Engineering an antibody Fv against a Rhizobium DUF982 protein

The target was a DUF982 domain-containing protein from Rhizobium. Its site spanned a strand, a loop and a helical surface where acidic side chains lay beside a hydrophobic patch.

Target sequence: MSAIGWLVVLVERNQAVYIIASAEDALDLLFSDWPVNSGLPFILAMEACGGAATGAVTEEEAQFAFLAAAMDARVPFDFPK

Starting Fv: VH: QVQLVQSGAEVKKPGSSVKVSCKASGGSSNIYNLSWVRQAPGQGLEWMGWINAGNGGTNYAQKFQGRVIITADESSNTAYMELNSLKSEDTAVYYCAKWVNKYAELEGELVNEQVMIWGQGTMVTVSS VL: DIVLTQTPLSLPVSLGDQASISCRSSQSLDDGFPPNPLHWYLQKPGQSPKLLIYKVSRRASGVPDRFSGSGSGTDFTLKISRVEAEDLGVYFCSQDDYDRRMTFGAGTKLELK

Backbone model:
């Protein structure tokens, strides 16, 4: 894990890769380029990432919720190393 | 890079319908979150509605509820906006628009960019 | 629906002037997902709008640093430190909420005196 509390998540769609280095990065992807807009894993990820952006929850909590939403929506991810 | 390419201009009579297409192409384009916005000549921008092609979810502006139908074909990466019961007040340029997220490594740094991409616009003229 | 009120509606300037455009929302844009989802566009005649500033103060790629945005809650401002000829046109503020519903201000026409 990096010292910033987030892991970099690579999401490949078509010809591009997204790098997620913060709860805000995750939130942007959930808002704009996510294949669903409802369901419990999605809602929990939105809430956790929003909460991490305000400081109400940890980056690690937001990261966990985001990855759960990615698995639920079948959005591929990997860790750069 | 992502582009939104719309169908050509249309001239319609009152009471008819129009269906405008918007094809997303290039880069990491998708139509998971795509809006339709119109602009009457010399007027401001007016949001009509939105679609996520992944699950078919839509939201419509109240003004257009019941007259607008937004659909998408994920396999062709194309969204459609159909406006029914046309009136002269519907004369406008119709745009599709979406946010595009770019995440890239640049000179050893992680770079996060967002941009709102607009189609070229489709002029729809409604006249008797 | 959230109403965005822009002032002024017309802003005559000389080249080199500082310009300031206000956008006020009918309710707070603090939605638990910071930064506030308030954006600015420039539209030139015959063109699609082009993004200048997103999330209050973030300049879009290629936008000169003479453009700056500020504000929070209900009150937002776009400033141009030194107006150039290519800056002339109509400026719109916009917002989009959690449900991706968008609204736009009526626009401010930046034009030469």
């Amino acid at each position: 894990m990096s010292a910033i509390g987030w892991l970099v998540v690579l999401v490949e769609r078509n010809q591009a890769v997204y790098i997620i280095a913060s709860a805000e990065d995750a939130l942007d992807l959930l808002f704009s380029d996510w294949p669903v807009n409802s369901g419990l894993p999605f809602i929990l990820a939105m809430e956790a990432c929003g909460g991490a952006a305000t400081g109400a929850v940890t980056e690690e909590e937001a990261q966990f919720a985001f990855l759960a939403a990615a698995m639920d929506a079948r959005v591929p991810f990997d860790f750069p190393k | 890079q992502v582009q939104l390419v719309q169908s050509g201009a249309e001239v319609k009579k009152p009471g008819s319908s129009v269906k405008v297409s918007c094809k997303a192409s290039g880069g990491s384009s998708n139509i998971y979150n795509l809006s339709w916005v119109r602009q009457a000549p010399g007027q401001g921008l007016e949001w009509m509605g939105w679609i996520n092609a992944g699950n078919g979810g839509t939201n419509y502006a109240q003004k257009f509820q019941g007259r607008v139908i937004i659909t998408a074909d994920e396999s062709s990466n194309t969204a459609y906006m159909e406006l029914n019961s046309l009136k002269s007040e519907d004369t406008a340029v119709y745009y599709c628009a979406k946010w595009v997220n770019k995440y890239a490594e640049l000179e050893g740094e992680l770079v996060n960019e967002q941009v709102m991409i607009w189609g070229q616009g489709t002029m729809v003229t409604v006249s008797s | 629906d959230i109403v965005l009120t822009q002032t002024p509606l017309s802003l005559p300037v000389s080249l080199g002037d500082q310009a300031s455009i206000s956008c006020r929302s009918s309710q707070s844009l603090d939605d638990g997902f910071p930064p506030n989802p308030l954006h600015w566009y420039l539209q030139k005649p015959g063109q699609s709008p082009k993004l200048l500033i997103y999330k209050v103060s973030r300049r879009a790629s290629g936008v000169p640093d003479r453009f700056s945005g500020s504000g929070s809650g209900t009150d937002f401002t776009l400033k141009i430190s030194r107006v150039e000829a290519e800056d002339l046109g109509v400026y719109f503020c916009s917002q989009d909420d959690y449900d991706r519903r968008m609204t736009f201000g009526a626009g401010t026409k930046l034009e030469l005196k």

Numbering is sequential along each chain. Binder residues are marked VH or VL, and numbered residues without a chain label are the target's. Initially, VH CDR1 and CDR2 held the loop from Asp33 to Asn37, while VH CDR3 reached Tyr18, Ile19 and nearby aspartates. The VL loops covered Phe31 and Met46 and paired with Glu24 and Asp28.

Each round was built on and compared with the best design so far, called the reference. All structures and binding effects were computed, and would need confirming by experiment.

In round 1, our calculations indicated that VH Ser28Gly, Asn52Gly and Asn55Ile together strongly disfavored complex formation. The original residues had hydrogen-bonded to Tyr18, the Trp34 backbone and Asn37, respectively. Neither glycine nor isoleucine offers a polar side chain, a plausible cause, although the variant could not be placed reliably.

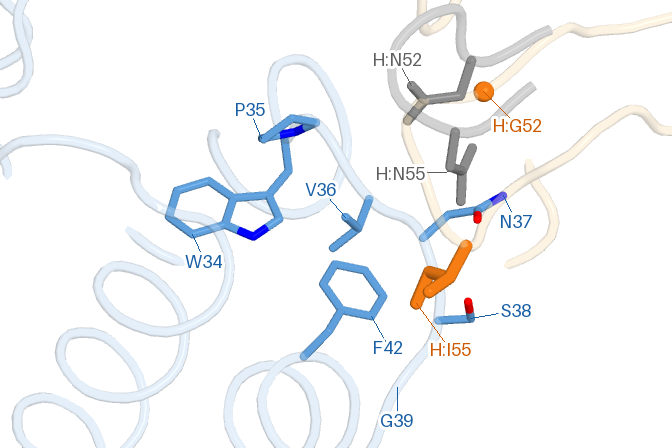
VH Asn55Ile and Asn52Gly overlaid on the earlier pose near Trp34 and Asn37, with old side chains gray, new ones orange and target residues blue. Each close-up shows one of several predicted models, with close polar atoms joined by dashes; the text goes by what most predictions agree on, which may be fewer bonds.

In round 2, VH Tyr32Leu with Asn52Asp made the Fv a much poorer predicted binder than the reference. The CDR1 tyrosine had rested against Asp33, Trp34 and Pro35. No trustworthy complex emerged, but leucine lacks that broad ring, and aspartate cannot replace asparagine as a hydrogen-bond donor.

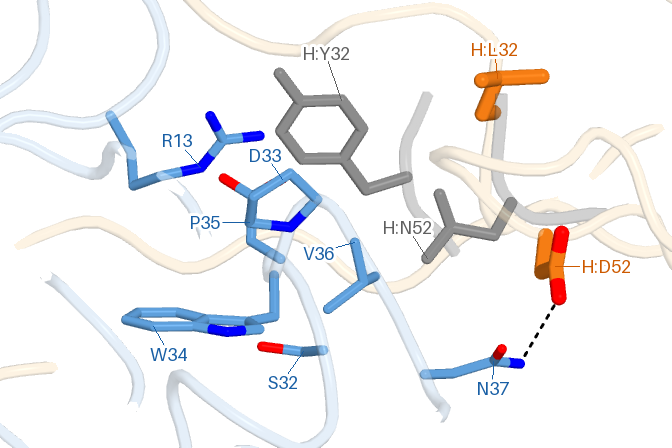
VH Tyr32Leu and Asn52Asp beside target Asp33, Trp34, Pro35 and Asn37.

Round 3 combined VH Gly54Ala, Trp99Phe and Asn101Tyr, which made for a far worse modelled binder. The glycine had only grazed Pro35, and the tryptophan Ser32 and Asp33, whereas the asparagine had touched Tyr18 and hydrogen-bonded to Asp33. Losing that bond may have mattered, but the variant's placement was uncertain and no swap was isolated.

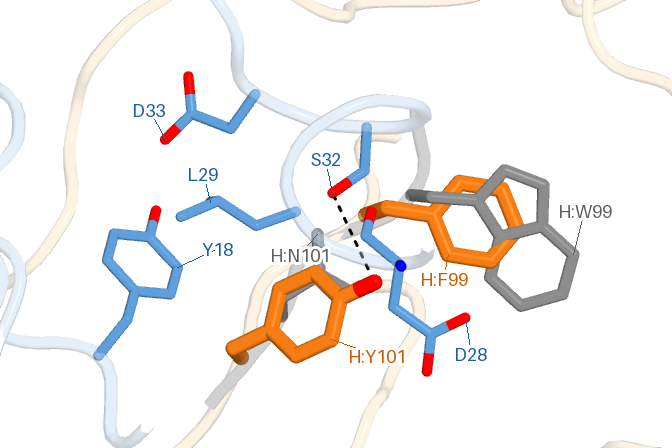
VH Asn101Tyr and Trp99Phe near target Tyr18, Ser32 and Asp33.

Given VH Tyr32Phe and Lys98His in round 4, the model expected greatly diminished binding. The CDR3 lysine had formed a salt bridge with Asp33, which a shorter, mostly neutral histidine would struggle to keep. Phenylalanine retained the ring but lost the hydroxyl. Without a dependable structure, either swap remained suspect.

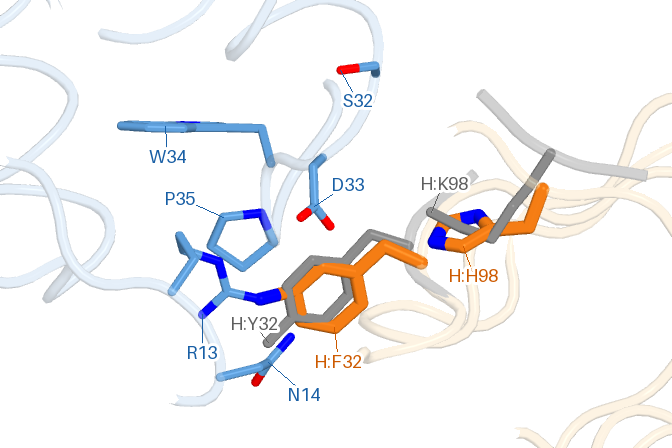
VH Tyr32Phe and Lys98His near target Arg13, Asp33 and Pro35.

In round 5, VL Tyr98Leu was predicted to bind about as well as the reference. In CDR3, leucine kept the tyrosine's contact with Phe31 but not with Met46. Elsewhere, VH Asn33 and VH Gln114 gained hydrogen bonds to Ser32, while VL Lys55 lost its salt bridge to Glu24. These shifts may have cancelled, and the swap was not kept.

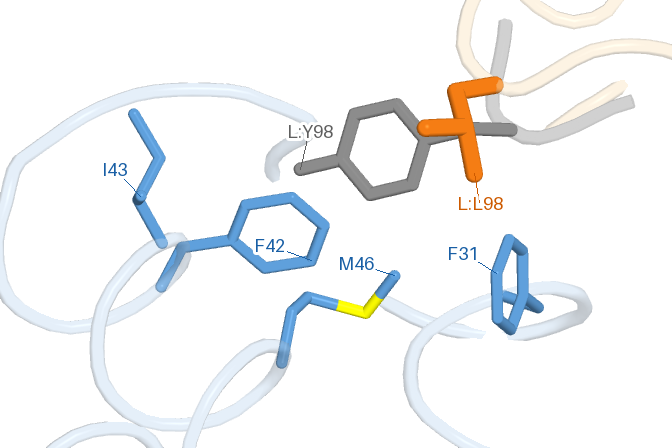
VL Tyr98Leu beside target Phe31, Phe42 and Met46.

Calculations for round 6 indicated that VH Tyr32Lys strongly disfavored the complex. No clear binding arrangement was found. A flexible, charged chain was probably a poor substitute for a ring lying against Trp34 and Pro35, even with acidic Asp33 nearby.

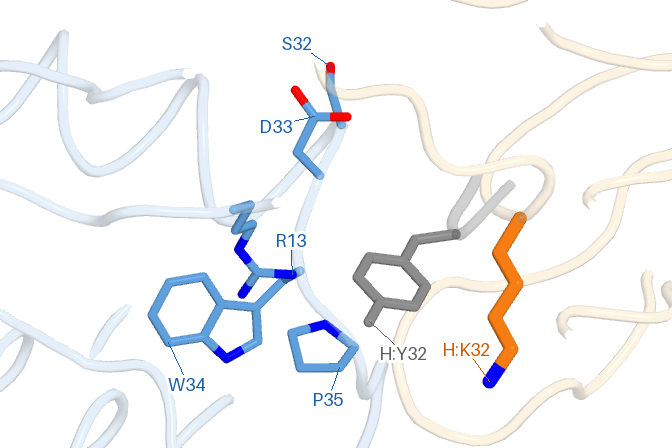
VH Tyr32Lys overlaid on the earlier pose near target Asp33, Trp34 and Pro35.

In round 7, VH Asn33Tyr, Asn52Met and Asn112Lys made the Fv a much poorer predicted binder. The asparagines had hydrogen-bonded to the Phe31 backbone, the Trp34 backbone and Asp25, respectively. Bulkier residues may not have fitted so near the target's main chain, but there was no reliable complex in which to check.

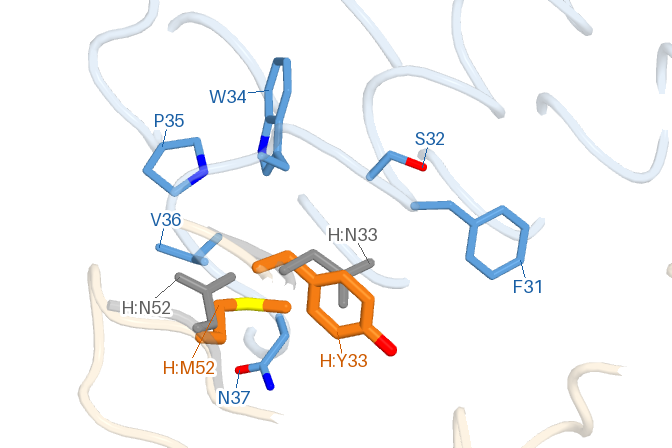
VH Asn52Met and Asn33Tyr overlaid on the earlier pose near target Phe31, Ser32 and Trp34.

In round 8, VH Asn112Arg made for a better modelled binder. Where the CDR3 asparagine had hydrogen-bonded to Asp25, arginine lay against Asp25 and Asp28 and formed salt bridges with both. Its long reach and broad, positive tip appeared to suit acids a helical turn apart. This design became the reference.

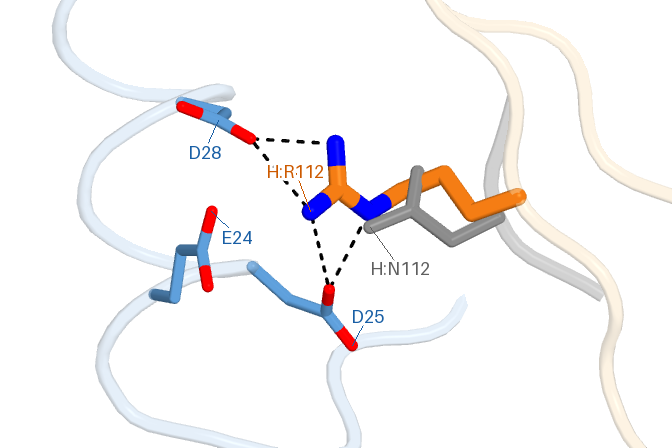
VH Asn112Arg beside target Glu24, Asp25 and Asp28.

Given VL Arg100Glu in round 9, the model expected sharply diminished binding. In the reference, this CDR3 arginine leaned on Phe31 and hydrogen-bonded to its backbone. The variant had no convincing placement, perhaps because glutamate is shorter and cannot donate that bond.

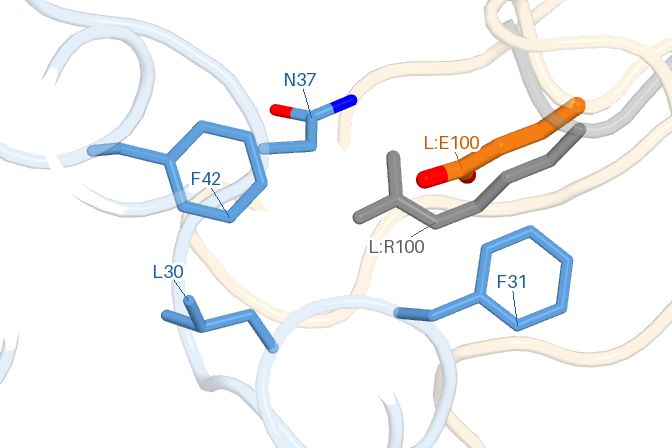
VL Arg100Glu overlaid on the earlier pose near target Phe31 and Asn37.

Round 10 joined VH Asn30Thr, Arg112Asn and Gln114Arg, and was predicted to bind far worse than the reference. Threonine lost the CDR1 asparagine's hydrogen bonds to Tyr18 and Asp33. The restored VH Asn112 traded salt bridges for a bond to the Ile19 backbone, and VH Asn101 lost its bond to Asp33. VH Arg114 did pair with Asp28, but the combined losses apparently outweighed this.

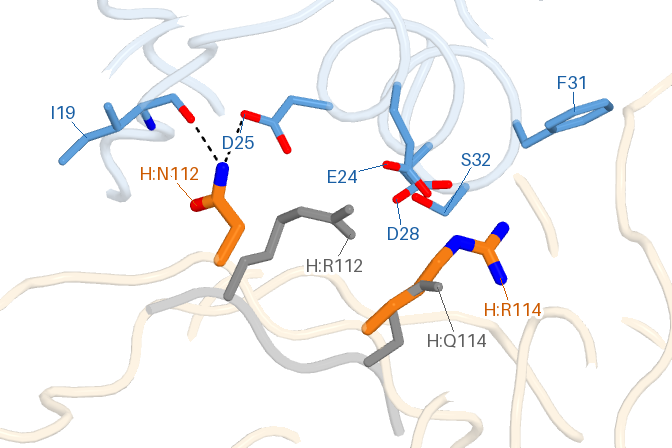
VH Arg112Asn and Gln114Arg near target Ile19, Asp25 and Asp28.

In round 11, our calculations indicated that VH Tyr32Asn strongly disfavored association. Asparagine still touched Asp33 but no longer reached Trp34 or Pro35, and VH Asn55 lost its bond to Asn37. New contacts elsewhere, including VH Asn52 against Pro35, seemed unable to make up for the ring.

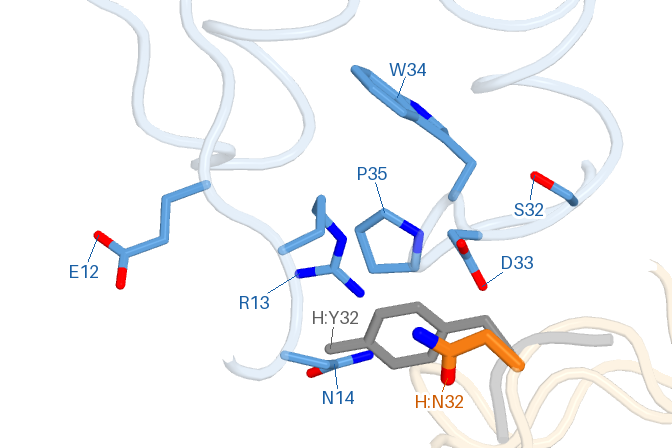
VH Tyr32Asn beside target Asp33, Trp34 and Pro35.

In round 12, VH Ser28Gly, Gly54Asn and Gly57Asp made the Fv a much poorer predicted binder. The serine's hydroxyl, which had bonded to Tyr18, was removed, and side chains were added where CDR2 glycines had skimmed Pro35 and Asn37. Crowding or loop strain was possible, but the structure was too uncertain to identify a cause.

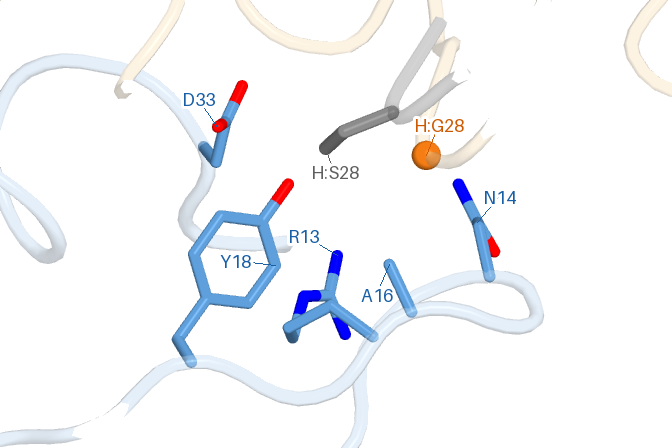
VH Ser28Gly near target Asn14, Ala16 and Tyr18.

In round 13, VL Arg100Thr made for a far worse modelled binder. The complex was poorly defined, as it had been with glutamate. Since threonine is neutral, charge repulsion could not explain both results. The likelier common cause was losing arginine's reach to Phe31 and its backbone.

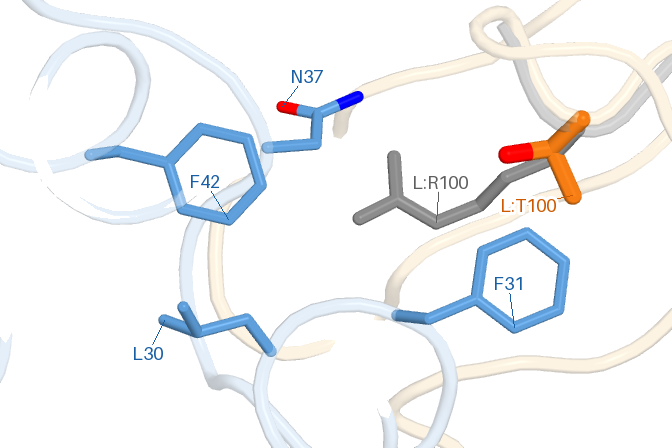
VL Arg100Thr overlaid on the earlier pose near target Phe31 and Asn37.

Given VH Asn30Ser and Arg112Thr in round 14, the model expected greatly diminished binding and could not settle on a complex. Serine may have been too short to bridge Tyr18 and Asp33, while threonine had no charge to offer Asp25 and Asp28.

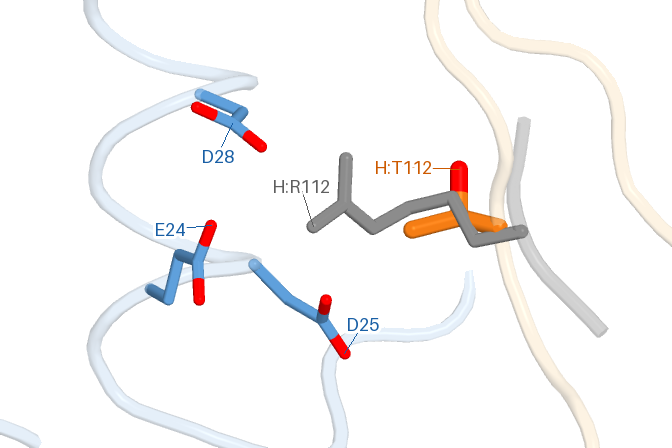
VH Arg112Thr overlaid on the earlier pose near target Asp25 and Asp28.

In round 15, VH Tyr32Thr was predicted to bind far worse than the reference. Although its contacts could not be established, small, branched threonine was unlikely to cover Asp33 through Pro35. Together with the lysine and asparagine results, this suggested a need for a broad aromatic surface.

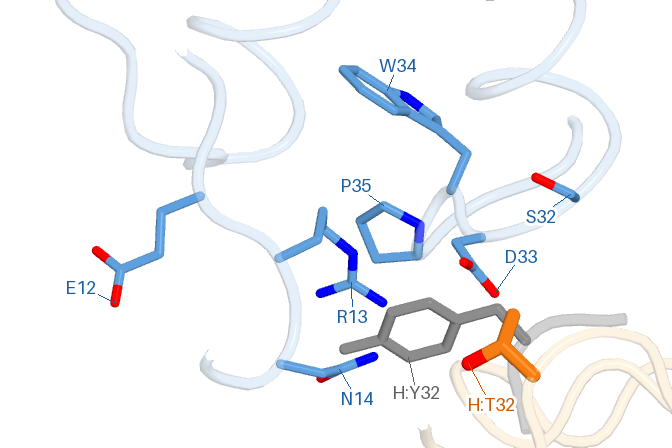
VH Tyr32Thr beside target Asp33, Trp34 and Pro35.

In round 16, VH Ser28Pro with Asn55Asp made the Fv a better predicted binder. Proline gave up the hydrogen bond to Tyr18 and nestled against Ala16. Aspartate exchanged the earlier Asn37 bond for one to that residue's backbone, touched Val36 and made a main-chain hydrogen bond with Pro35. VH Asn52 also gained a bond to Asn37. A carboxylate accepts hydrogen bonds well, and proline may have stiffened CDR1, so either could have helped. Both entered the reference.

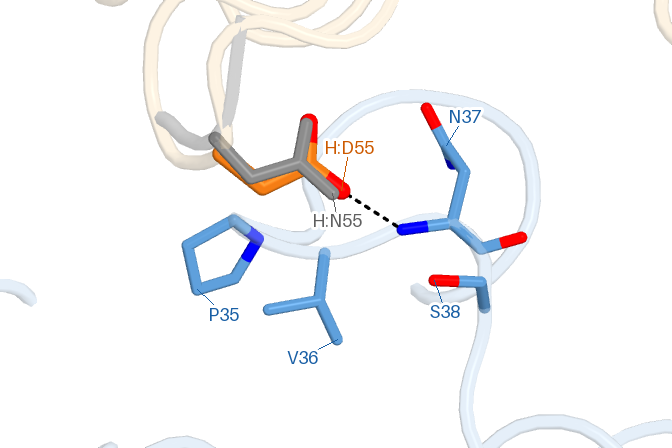
VH Asn55Asp beside target Pro35, Val36 and Asn37.

In round 17, VH Asp55Phe made for a far worse modelled binder. No credible placement was found. Like the isoleucine in round 1, phenylalanine put a hydrophobic group where a small polar one had bonded to Asn37, which probably suited this loop poorly.

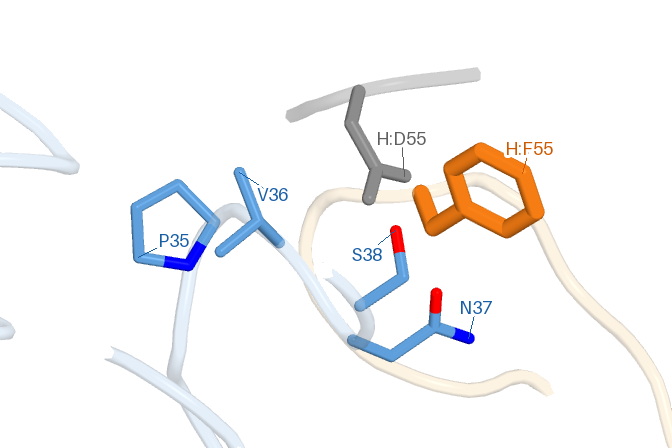
VH Asp55Phe beside target Pro35, Val36 and Asn37.

Given VH Asn101Thr, VH Gln114Arg and VL Phe33Tyr in round 18, the model expected improved binding. Threonine gave up hydrogen bonds to Ser32 and Asp33 and rested against Tyr18. Where glutamine had simply touched Asp28, arginine formed salt bridges with Asp28 and Asp33 and bonded to Ser32, perhaps taking over the asparagine's role. Unlike in round 10, it had VH Arg112 and VH Asn30 in place. The VL CDR1 ring kept Met46 and Gly50 while exchanging Leu27 for Glu47. All three swaps were kept, though none could be credited alone.

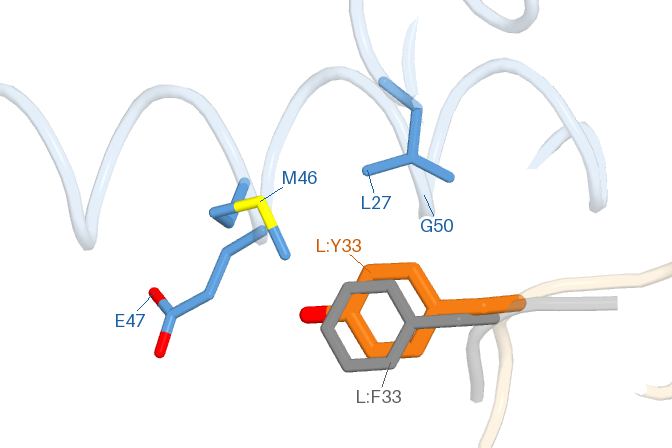
VL Phe33Tyr near target Leu27, Met46, Glu47 and Gly50.

The round 18 design was the best overall and was predicted to bind far better than the starting Fv. It carried VH Ser28Pro, Asn55Asp, Asn101Thr, Asn112Arg and Gln114Arg, along with VL Phe33Tyr.

Final Fv: VH: QVQLVQSGAEVKKPGSSVKVSCKASGGPSNIYNLSWVRQAPGQGLEWMGWINAGDGGTNYAQKFQGRVIITADESSNTAYMELNSLKSEDTAVYYCAKWVTKYAELEGELVRERVMIWGQGTMVTVSS VL: DIVLTQTPLSLPVSLGDQASISCRSSQSLDDGYPPNPLHWYLQKPGQSPKLLIYKVSRRASGVPDRFSGSGSGTDFTLKISRVEAEDLGVYFCSQDDYDRRMTFGAGTKLELK

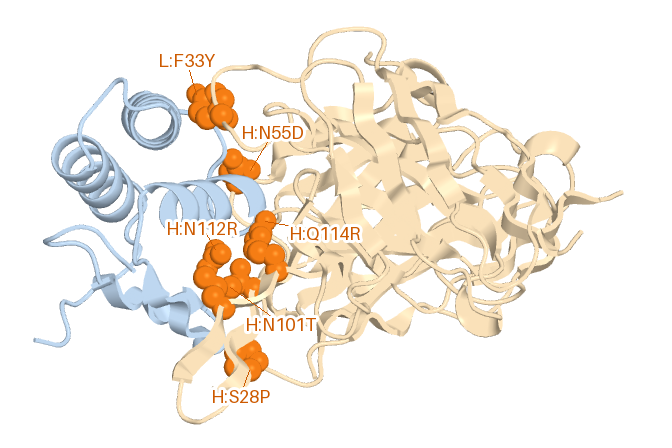
The whole final complex, with the target pale blue, the binder pale orange and side chains that differ from the start as orange spheres.

The predictions favored long, positive VH CDR3 side chains facing Asp25, Asp28 and Asp33. VH Arg112 was the only gain shown by a lone swap, with VH Lys98 and VH Arg114 completing the network. Along the target's loop, they favored the ring of VH Tyr32 and compact hydrogen-bonding residues at VH positions 30, 52 and 55, although the evidence for 30 and 52 came only from combined swaps. At the hydrophobic patch, they favored VL Arg100 against Phe31, while VL position 98 tolerated leucine. The swaps to avoid, on these predictions, were those that removed the VH Tyr32 ring, shortened VL Arg100 or VH Arg112, or put hydrophobic bulk where VH CDR2 bonded to the target's backbone.